# Tuning an antibody against an N-acetyltransferase

The target is an N-acetyltransferase from a Chloroflexota bacterium.

Target sequence: MNDTPGEGPRIVDAPDAGRYEARLDGQLVGFSEYRLRQDRIIFVHTVVLPEFEGRGFGSRLAAGALDDARARGLSVVPRCPFIAAYIRGHPAYADLVSGSAGEGPAQPAVD

Starting antibody Fv, numbered sequentially along each chain: VH: QVQLVQSGAEVKKTGSSVKVSCKASGYNIDYLWIHWVRQAPGQALEWMGHFIPSLNTTKYNDKFKGRVTLTVDRSMSTAYMELSSLRSEDTAMYYCKTGMRRRDYWGQGTMVTVSS VL: DIVMTQSPDSLAVSLGERATINCKSSQSVYDDDDEVNELTWYQQKPGQPPKLLIYWASKRASGVPDRFSGSGSGTDFTLTISSLQAEDVAVYYCQNTGDDQQTFGQGTKVEIK

Backbone model:
């Protein structure tokens, strides 16, 4: 039995490197590269390092990055296929996508 | 709801400096891109620059070449624009504004009058 | 720097008629990284700060009526008011909102004929 408890990686912005980083106990496990504009963030490339693949860390990275973009009031332009796929599977983030694709999906009539 | 409230009108002599404040409320200032825009009477809008508090970075309109300094005091939730070496053509209404997506918010404006 | 030139300088339009304002930039405002045109339209009424109408050339800002639309790409852009209302009397500005120098056009005054 592997009894190695962990909180999962911390997701932090590394603006000097132009990326969000996922770090587990200080070790880099993945990153999502971006280009910043005044009203939007363009995600261009996402990597989970090979030794950490298959552990859900890419999803944690995407969620952390998208949560931070929302908090900063940025629209998301998902040129990165991983981030684009994550948004498709998590409709709560669809309203962030307003680059050339328009505003987020129509709010359900329940509003 | 974001509100931007600017300091009051200023009358200044040529060669002096002016510092206009812009207090943000209703939102964490670290999430706002703060732009400064001025408008001389009867003239077009002119972008002066922006400050990004979360990144502690600035960009300035090259036209002003070192005469403009943009800062933010996070503890006061207040952005500042300082314009030095004032000239009569700097007489204008000075606005702060956000750069948020799909909606922006403008301060009420600060009239700065520069005379000899 | 990018020069933004609007035409016409002023425009008189009858209520309910179409108003068309053109904006030309001296260089492309197209951002290759995300295929966005960094072109913004503002409305300004006397004694008020400008109001955001259109961003990224064609997207209406929150609360902007459907009669306002933006079009164009690269260097040539158009703001259209499909059916002018009395409250649309204002000066309209285009702006390059790219990641460097963010110049405004000289403005277009729209009046009721």
């Amino acid at each position: 039995m592997n009894d190695t408890p962990g909180e999962g990686p911390r997701i932090v912005d590394a603006p000097d490197a132009g990326r969000y980083e996922a770090r587990l106990d200080g070790q880099l496990v993945g990153f999502s590269e971006y280009r910043l504009r005044q009203d939007r963030i363009i995600f261009v490339h996402t990597v989970v390092l090979p030794e950490f693949e298959g552990r859900g860390f890419g999803s944690r990275l995407a969620a952390g990055a998208l949560d931070d973009a929302r908090a900063r009031g940025l629209s998301v332009v998902p040129r990165c296929p991983f981030i684009a796929a994550y948004i498709r599977g998590h409709p709560a983030y669809a309203d962030l996508v307003s680059g050339s694709a328009g505003e987020g999906p129509a709010q359900p009539a329940v509003d | 709801q974001v509100q931007l409230v600017q300091s009051g009108a200023e009358v200044k002599k040529t060669g002096s400096s002016v510092k206009v404040s812009c207090k943000a409320s209703g939102y964490n200032i670290d999430y706002l891109w703060i732009h400064w825009v001025r408008q001389a009477p009867g003239q077009a809008l002119e972008w002066m620059g922006h400050f990004i508090p979360s990144l502690n970075t600035t960009k300035y309109n090259d036209k002003f070449k070192g005469r403009v300094t943009l800062t933010v005091d996070r503890s006061m939730s207040t952005a500042y624009m300082e314009l030095s070496s004032l000239r009569s053509e700097d007489t204008a209404m000075y606005y702060c504004k956000t750069g948020m997506r799909r909606r922006d918010y403008w301060g009420q404006g600060t009239m700065v009058t520069v005379s000899s | 720097d990018i020069v933004m030139t609007q035409s016409p300088d002023s425009l008189a339009v009858s209520l309910g008629e179409r108003a068309t304002i053109n904006c030309k930039s001296s260089q492309s405002v197209y951002d290759d990284d995300d295929e966005v045109n960094e072109l913004t339209w503002y409305q300004q009424k006397p004694g008020q700060p400008p109001k955001l109408l259109i961003y990224w050339a064609s997207k209406r800002a929150s609360g902007v009526p459907d009669r306002f639309s933006g079009s164009g790409s690269g260097t040539d852009f158009t703001l259209t008011i499909s059916s002018l209302q009395a409250e649309d009397v204002a000066v309209y500005y285009c702006q390059n909102t790219g990641d460097d120098q963010q110049t405004f056009g000289q403005g277009t005054k729209v009046e009721i004929k």

Every structure and change in binding described here is predicted, not measured.

## Round 1

Q: What happens with heavy-chain R102H and light-chain E38S?

A: Computed binding goes down, so the starting design remains the parent sequence. Heavy-chain Arg102 in CDR-H3 forms a salt bridge with target Glu103, as light-chain Glu38 in CDR-L1 does with target Arg40. Removing these charges may be the cost, but the variant cannot be placed reliably.

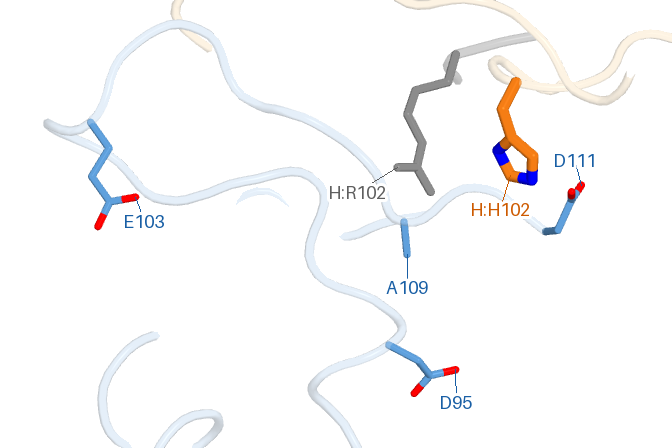
Heavy-chain R102H, with the old side chain gray, the new one orange, and target residues including Asp95 and Glu103 blue. Dashes in these pictures mark polar contacts in a single prediction; the text counts only contacts that most of the models share.

## Round 2

Q: How do heavy-chain L55S and light-chain D34Y fare?

A: Predicted affinity decreases sharply. In the parent sequence, heavy-chain Leu55 in CDR-H2 rests on target Pro15, while light-chain Asp34 pairs with target Arg40 and nestles against Ile42 and Val77. Tyrosine may be too bulky for that niche, though there is no dependable pose to check.

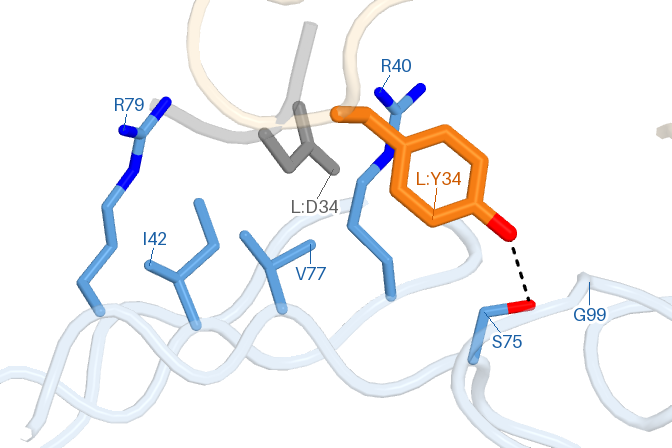
Light-chain D34Y with target Arg40, Ile42 and Val77.

## Round 3

Q: What about light-chain D33E and V36A, both in CDR-L1?

A: The pair is predicted to impair binding severely. Light-chain Asp33 forms salt bridges with target Arg35 and Arg37, and its backbone hydrogen-bonds to Arg79. Light-chain Val36 leans on target Arg40. The new pose is uncertain, but glutamate's extra length could misplace the charge, and alanine offers less packing surface.

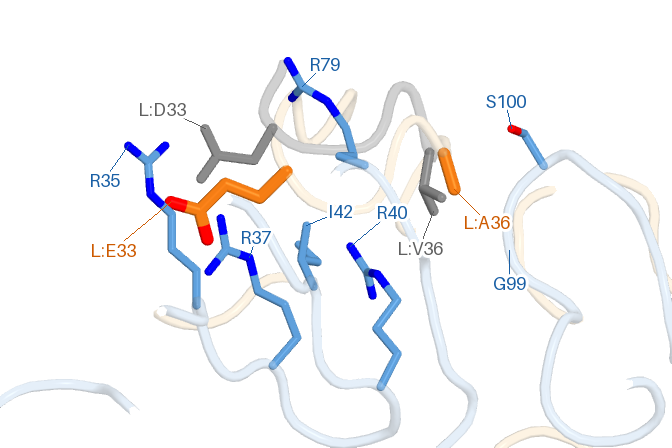
Light-chain D33E and V36A laid onto the parent sequence's pose, with target Arg35, Arg37, Arg40 and Arg79.

## Round 4

Q: What follows from heavy-chain L55K and light-chain D34S?

A: Computed binding goes up substantially, and this variant becomes the parent sequence. Light-chain Ser34 replaces the salt bridge to target Arg40 with a hydrogen bond and still fits against Ile42 and Val77. The pose moves, and heavy-chain Lys55 grazes target Leu36 instead of resting on Pro15. Together with round 2, this suggests that a small polar residue suits light-chain position 34, although either swap could supply the gain.

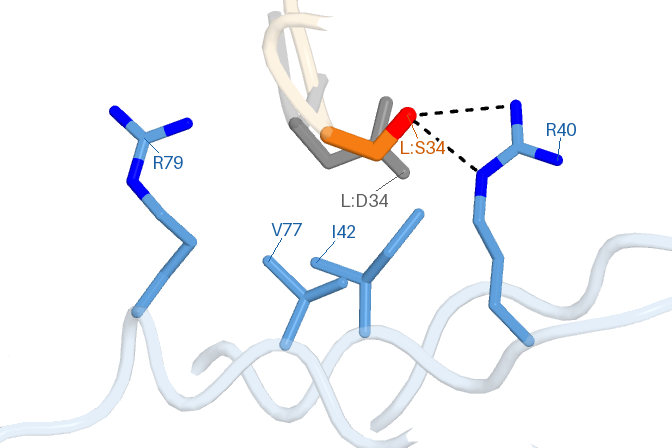
Light-chain D34S with target Arg40, Ile42, Val77 and Arg79.

## Round 5

Q: What do heavy-chain W33F and G99E do?

A: Predicted binding is essentially unchanged, and neither swap is kept. Heavy-chain Phe33 in CDR-H1 covers target Arg37 and Gln38, as tryptophan does, and adds Leu36. Heavy-chain Glu99 in CDR-H3 gains a hydrogen bond to target Gln38 but brings its negative charge near Asp39, so the effects may cancel.

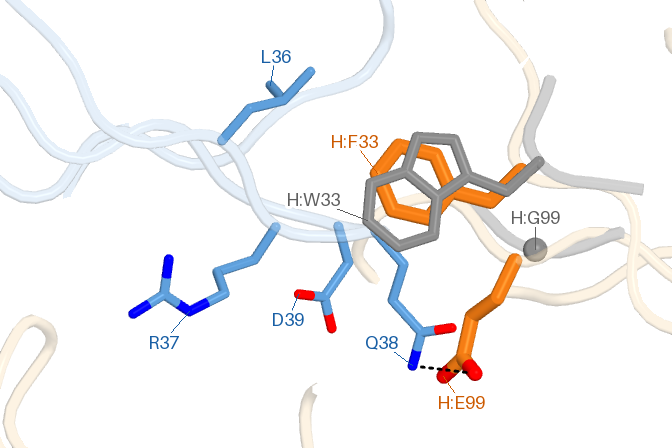
Heavy-chain W33F and G99E with target Leu36, Arg37, Gln38 and Asp39.

## Round 6

Q: Where do heavy-chain Y31M and light-chain E38L lead?

A: Predicted affinity holds about steady, so the parent sequence stays. Heavy-chain Met31 in CDR-H1 takes over tyrosine's contact with target Arg72. Light-chain Leu38 lies against target Arg40 without a salt bridge. That bridge appears dispensable here, perhaps because the shifted pose adds others, including heavy-chain Arg101's pairing with target Asp95, to the set of contacts.

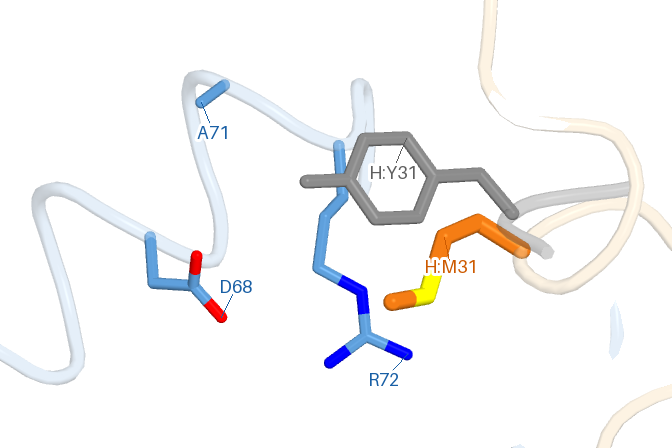
Heavy-chain Y31M with target Asp68, Ala71 and Arg72.

## Round 7

Q: What is the effect of heavy-chain Y27H, Y31A and R101K?

A: Computed binding stays roughly level, and the swaps are dropped. Heavy-chain His27 loses tyrosine's hydrogen bonds to the target backbone at Ala71, Arg72 and Gly73, and heavy-chain Ala31 hardly reaches target Arg72. Heavy-chain Lys101 stays against target Ser75 and adds a backbone hydrogen bond to Gly73, which may compensate.

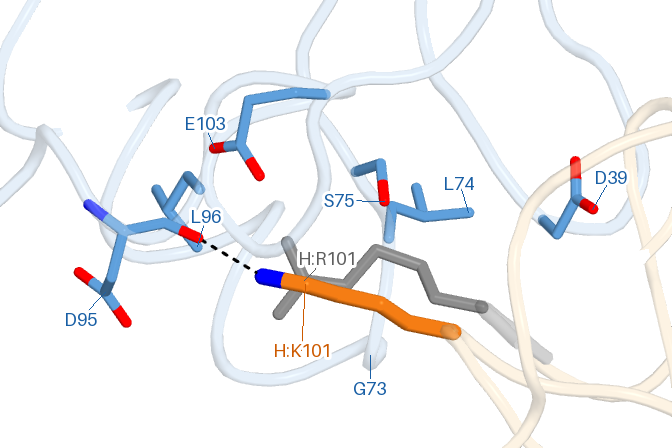
Heavy-chain R101K with target Gly73, Ser75 and Asp95.

## Round 8

Q: How does heavy-chain W33T combine with light-chain D31E and D99W?

A: Predicted binding is reduced. Light-chain Glu31 preserves the salt bridges to target Arg37 and Arg40, and light-chain Trp99 in CDR-L3 gains packing along target Leu36 to Gln38. Heavy-chain Thr33, however, only brushes target Gln38. Losing its aromatic ring is a plausible cause, though the whole pose also moves.

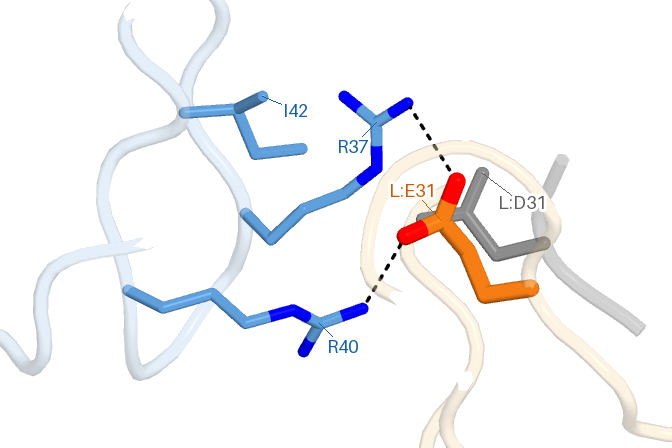
Light-chain D31E with target Arg37, Arg40 and Ile42.

## Round 9

Q: What comes of heavy-chain Y27N and light-chain E38R?

A: Computed binding goes down steeply, and no reliable pose emerges. Arginine at light-chain position 38 would face target Arg40, probably turning attraction into repulsion. Heavy-chain Asn27 may also be too short to reach the target backbone as tyrosine does.

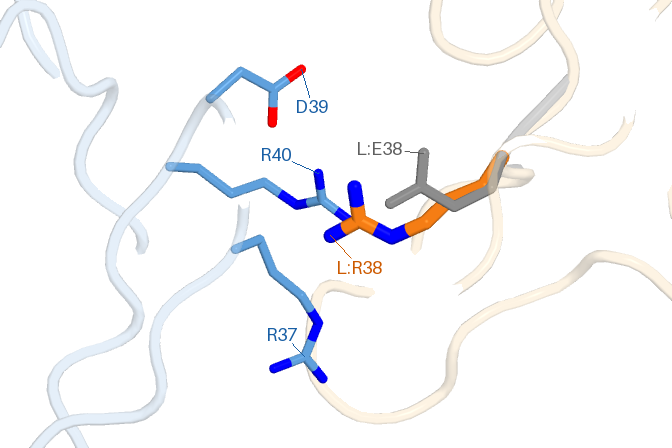
Light-chain E38R laid onto the parent sequence's pose, with target Arg37, Asp39 and Arg40.

## Round 10

Q: What about heavy-chain D30A and W33F with light-chain E38D?

A: Predicted affinity increases, and all three swaps enter the parent sequence. Heavy-chain Phe33 again adds target Leu36, light-chain Asp38 keeps the bridge to target Arg40, and heavy-chain position 30 makes no lasting contact before or after. In the adjusted pose, light-chain Trp56 reaches target Ser75, and heavy-chain Arg101 hydrogen-bonds to the backbone of target Asp95. Smaller side chains may let the surfaces settle together, but no single swap can be credited.

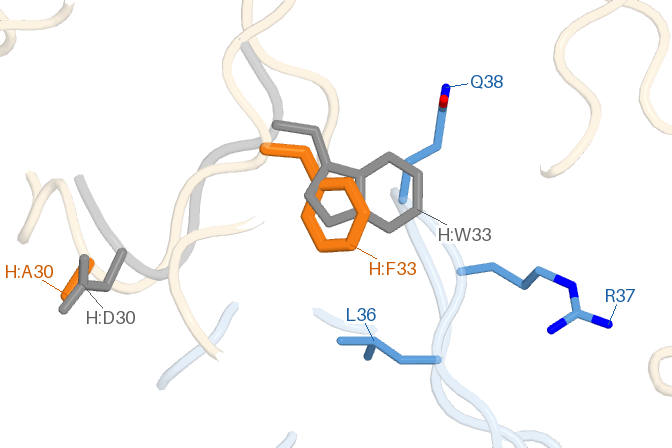
Heavy-chain W33F and D30A with target Leu36, Arg37 and Gln38.

## Round 11

Q: How do heavy-chain R102N and light-chain D99W fare?

A: They are predicted to impair binding. Heavy-chain Asn102 loses arginine's faint contact with target Ser100 and Glu103, while light-chain Trp99 lies against target Arg37 just as aspartate does. The pose shifts, giving CDR-H2 new contacts but breaking heavy-chain Tyr27's hydrogen bonds to target Ala71 and Gly73, possibly a poor exchange.

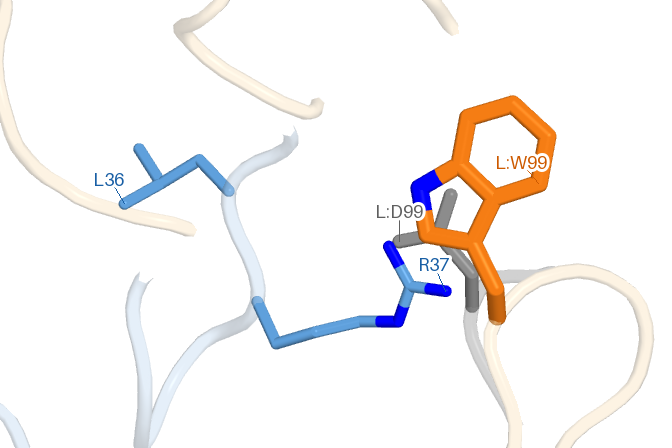
Light-chain D99W with target Leu36 and Arg37.

## Round 12

Q: What happens with heavy-chain Y27R and light-chain D33N?

A: Predicted affinity decreases. Heavy-chain Arg27 gives up the hydrogen bonds to the target backbone and merely skims Arg72. Light-chain Asn33 hydrogen-bonds to target Arg79 but, being neutral, cannot form salt bridges with Arg35 and Arg37. Either loss could matter.

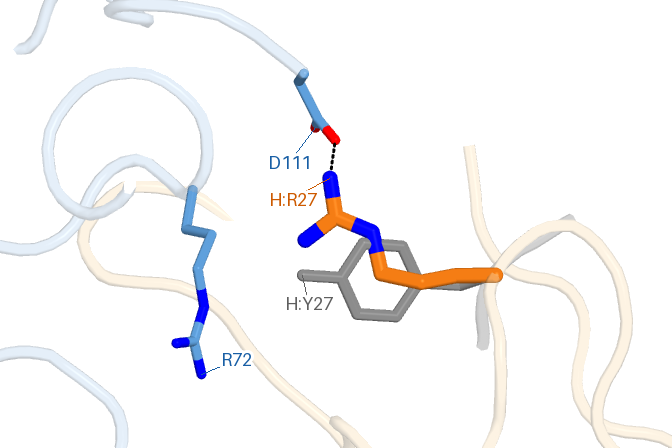
Heavy-chain Y27R with target Arg72 and Asp111, the old binder laid onto the new pose.

## Round 13

Q: What do heavy-chain M100I and light-chain V36I do?

A: Predicted binding is improved, making this the new parent sequence. Light-chain Val36 has only marginal contact with target Arg40 by now, and the slightly larger isoleucine packs against it. Heavy-chain Ile100 in CDR-H3 touches target Gly73 less than methionine does. Better packing on the target arginine is the likelier explanation, although the swaps are not tested separately.

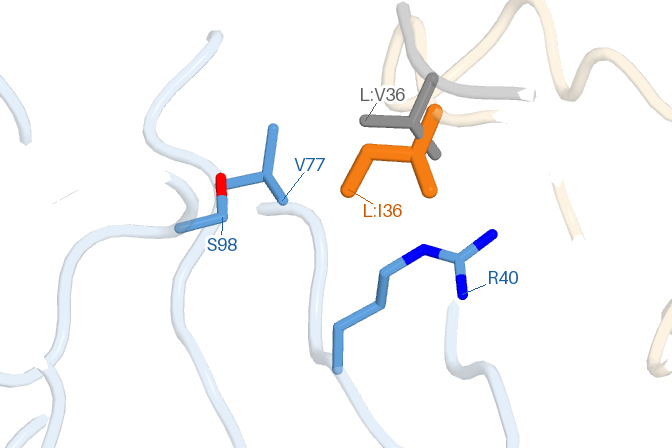
Light-chain V36I with target Arg40, Val77 and Ser98.

## Round 14

Q: Where do light-chain D33N and I36M lead?

A: Computed binding goes down markedly. Light-chain Asn33 offers only a hydrogen bond to target Arg35 in place of aspartate's salt bridges, and light-chain Met36 leaves target Arg40 for Ser98. Together they probably loosen CDR-L1's hold on the target's arginine cluster.

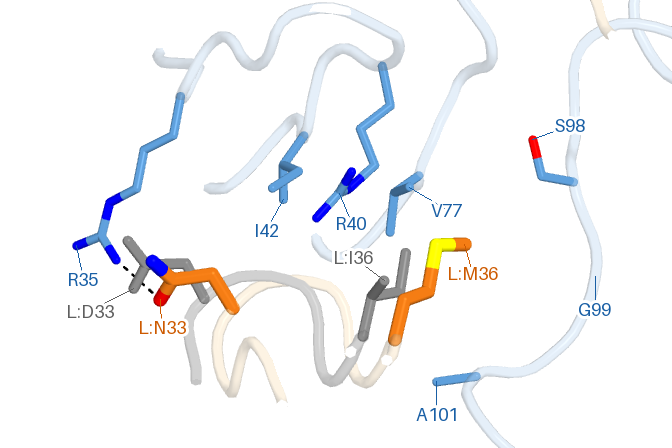
Light-chain D33N and I36M with target Arg35, Arg40 and Ser98.

## Round 15

Q: What follows from heavy-chain H35G and S54G with light-chain Y55F?

A: Predicted binding is reduced. The original residues, in CDR-H1, CDR-H2 and the light-chain framework, only graze the target, so their direct contacts explain little. The glycines may remove support for the loops: the pose changes, and heavy-chain Phe33 comes away from target Leu36 and Arg37.

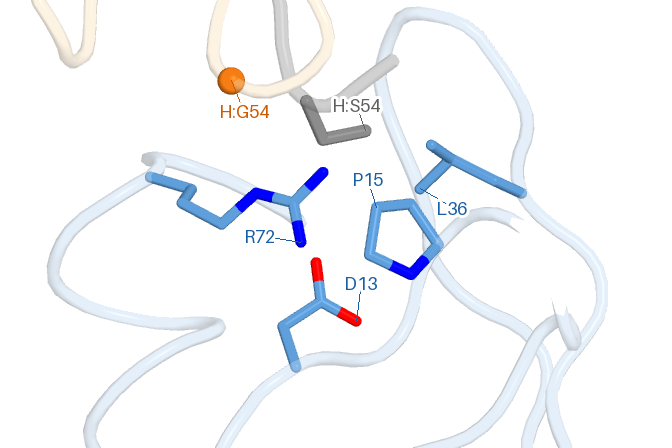
Heavy-chain S54G with target Asp13, Pro15, Leu36 and Arg72.

## Round 16

Q: What is the effect of light-chain D31N and D38N?

A: Predicted affinity decreases greatly. Light-chain Asp31 pairs with target Arg37 and Arg40, and light-chain Asp38 with target Arg40, whereas the asparagines scarcely touch that arginine. Since asparagine is close to aspartate in shape, the result points to charge as what this patch needs.

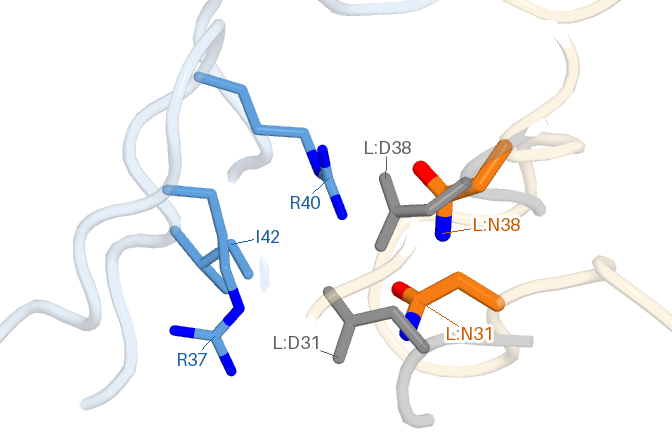
Light-chain D31N and D38N with target Arg37, Arg40 and Ile42.

## Round 17

Q: What comes of heavy-chain Y31E and F33Y?

A: Computed binding goes down. Heavy-chain Glu31 surrenders the ring's packing against target Ala71 and Arg72 without gaining a salt bridge. Heavy-chain Tyr33 keeps target Gln38 but loses Leu36 and Arg37. Because heavy-chain position 31 tolerates other residues in rounds 6 and 7, the added hydroxyl at position 33 or the altered pose may matter more.

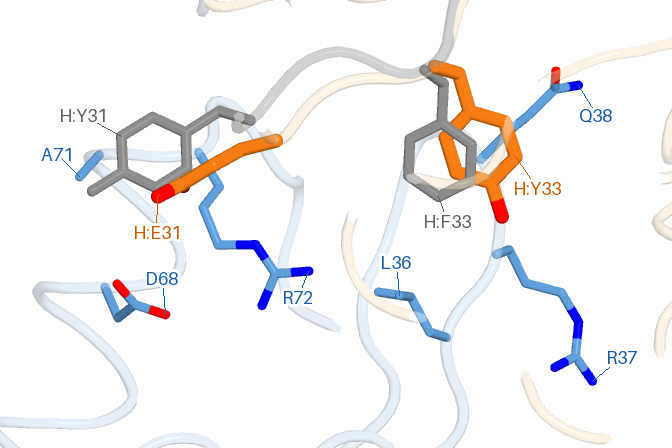
Heavy-chain F33Y and Y31E with target Leu36, Arg37, Gln38, Ala71 and Arg72.

## Round 18

Q: How does heavy-chain Y31H combine with light-chain D31Y?

A: The pair is predicted to impair binding heavily, and the parent sequence stays. Heavy-chain His31 retains packing with target Ala71 and Arg72 and adds a hydrogen bond to the Ala71 backbone. Light-chain Tyr31 forfeits the salt bridges to target Arg37 and Arg40, making it the more probable cause.

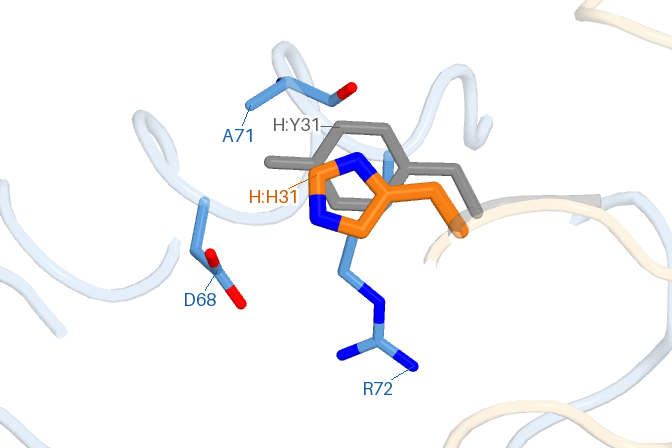
Heavy-chain Y31H with target Asp68, Ala71 and Arg72.

## What this target wants from a binder

The best design comes from round 13, with predicted binding greatly improved over the start. It carries heavy-chain D30A, W33F, L55K and M100I, plus light-chain D34S, V36I and E38D.

Final sequence: VH: QVQLVQSGAEVKKTGSSVKVSCKASGYNIAYLFIHWVRQAPGQALEWMGHFIPSKNTTKYNDKFKGRVTLTVDRSMSTAYMELSSLRSEDTAMYYCKTGIRRRDYWGQGTMVTVSS VL: DIVMTQSPDSLAVSLGERATINCKSSQSVYDDDSEINDLTWYQQKPGQPPKLLIYWASKRASGVPDRFSGSGSGTDFTLTISSLQAEDVAVYYCQNTGDDQQTFGQGTKVEIK

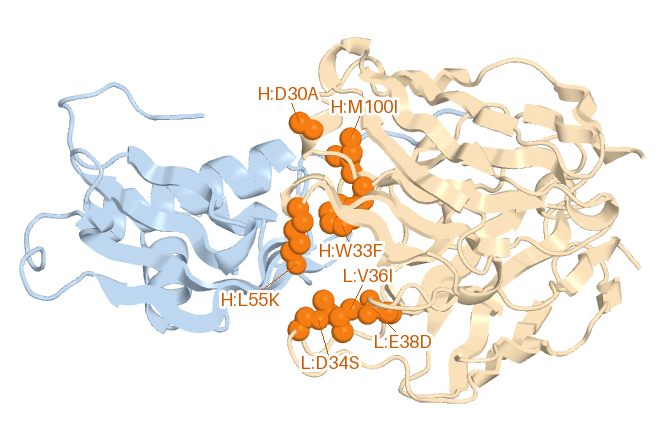
The final complex, with the target pale blue, the binder pale orange, and side chains that differ from the start as orange spheres.

Above all, the predictions favor an acidic CDR-L1 facing target Arg35, Arg37 and Arg40. Aspartate is preferred at light-chain positions 31 and 33, where every variant with a replacement, even glutamate, has lower predicted affinity. Light-chain position 38 suits aspartate but also tolerates leucine in one combination. Around these charges, the favored light chain has a small polar Ser34, a branched Ile36 against target Arg40, and Trp56 hydrogen-bonding to target Asp39.

On the heavy chain, the predictions favor Phe33 lying across target Leu36, Arg37 and Gln38. Heavy-chain Tyr27, Tyr31 and Arg101 hold the target's Ala71 to Gly73 stretch through packing and hydrogen bonds to its backbone, with some room for substitution.

The predictions argue against neutralizing the CDR-L1 aspartates, putting a bulky ring at light-chain position 34 or 99, or placing a positive charge at light-chain position 38. They also disfavor threonine or tyrosine at heavy-chain position 33, and glycines at heavy-chain positions 35 and 54. Since every round combines swaps, each of these single-position preferences is an inference.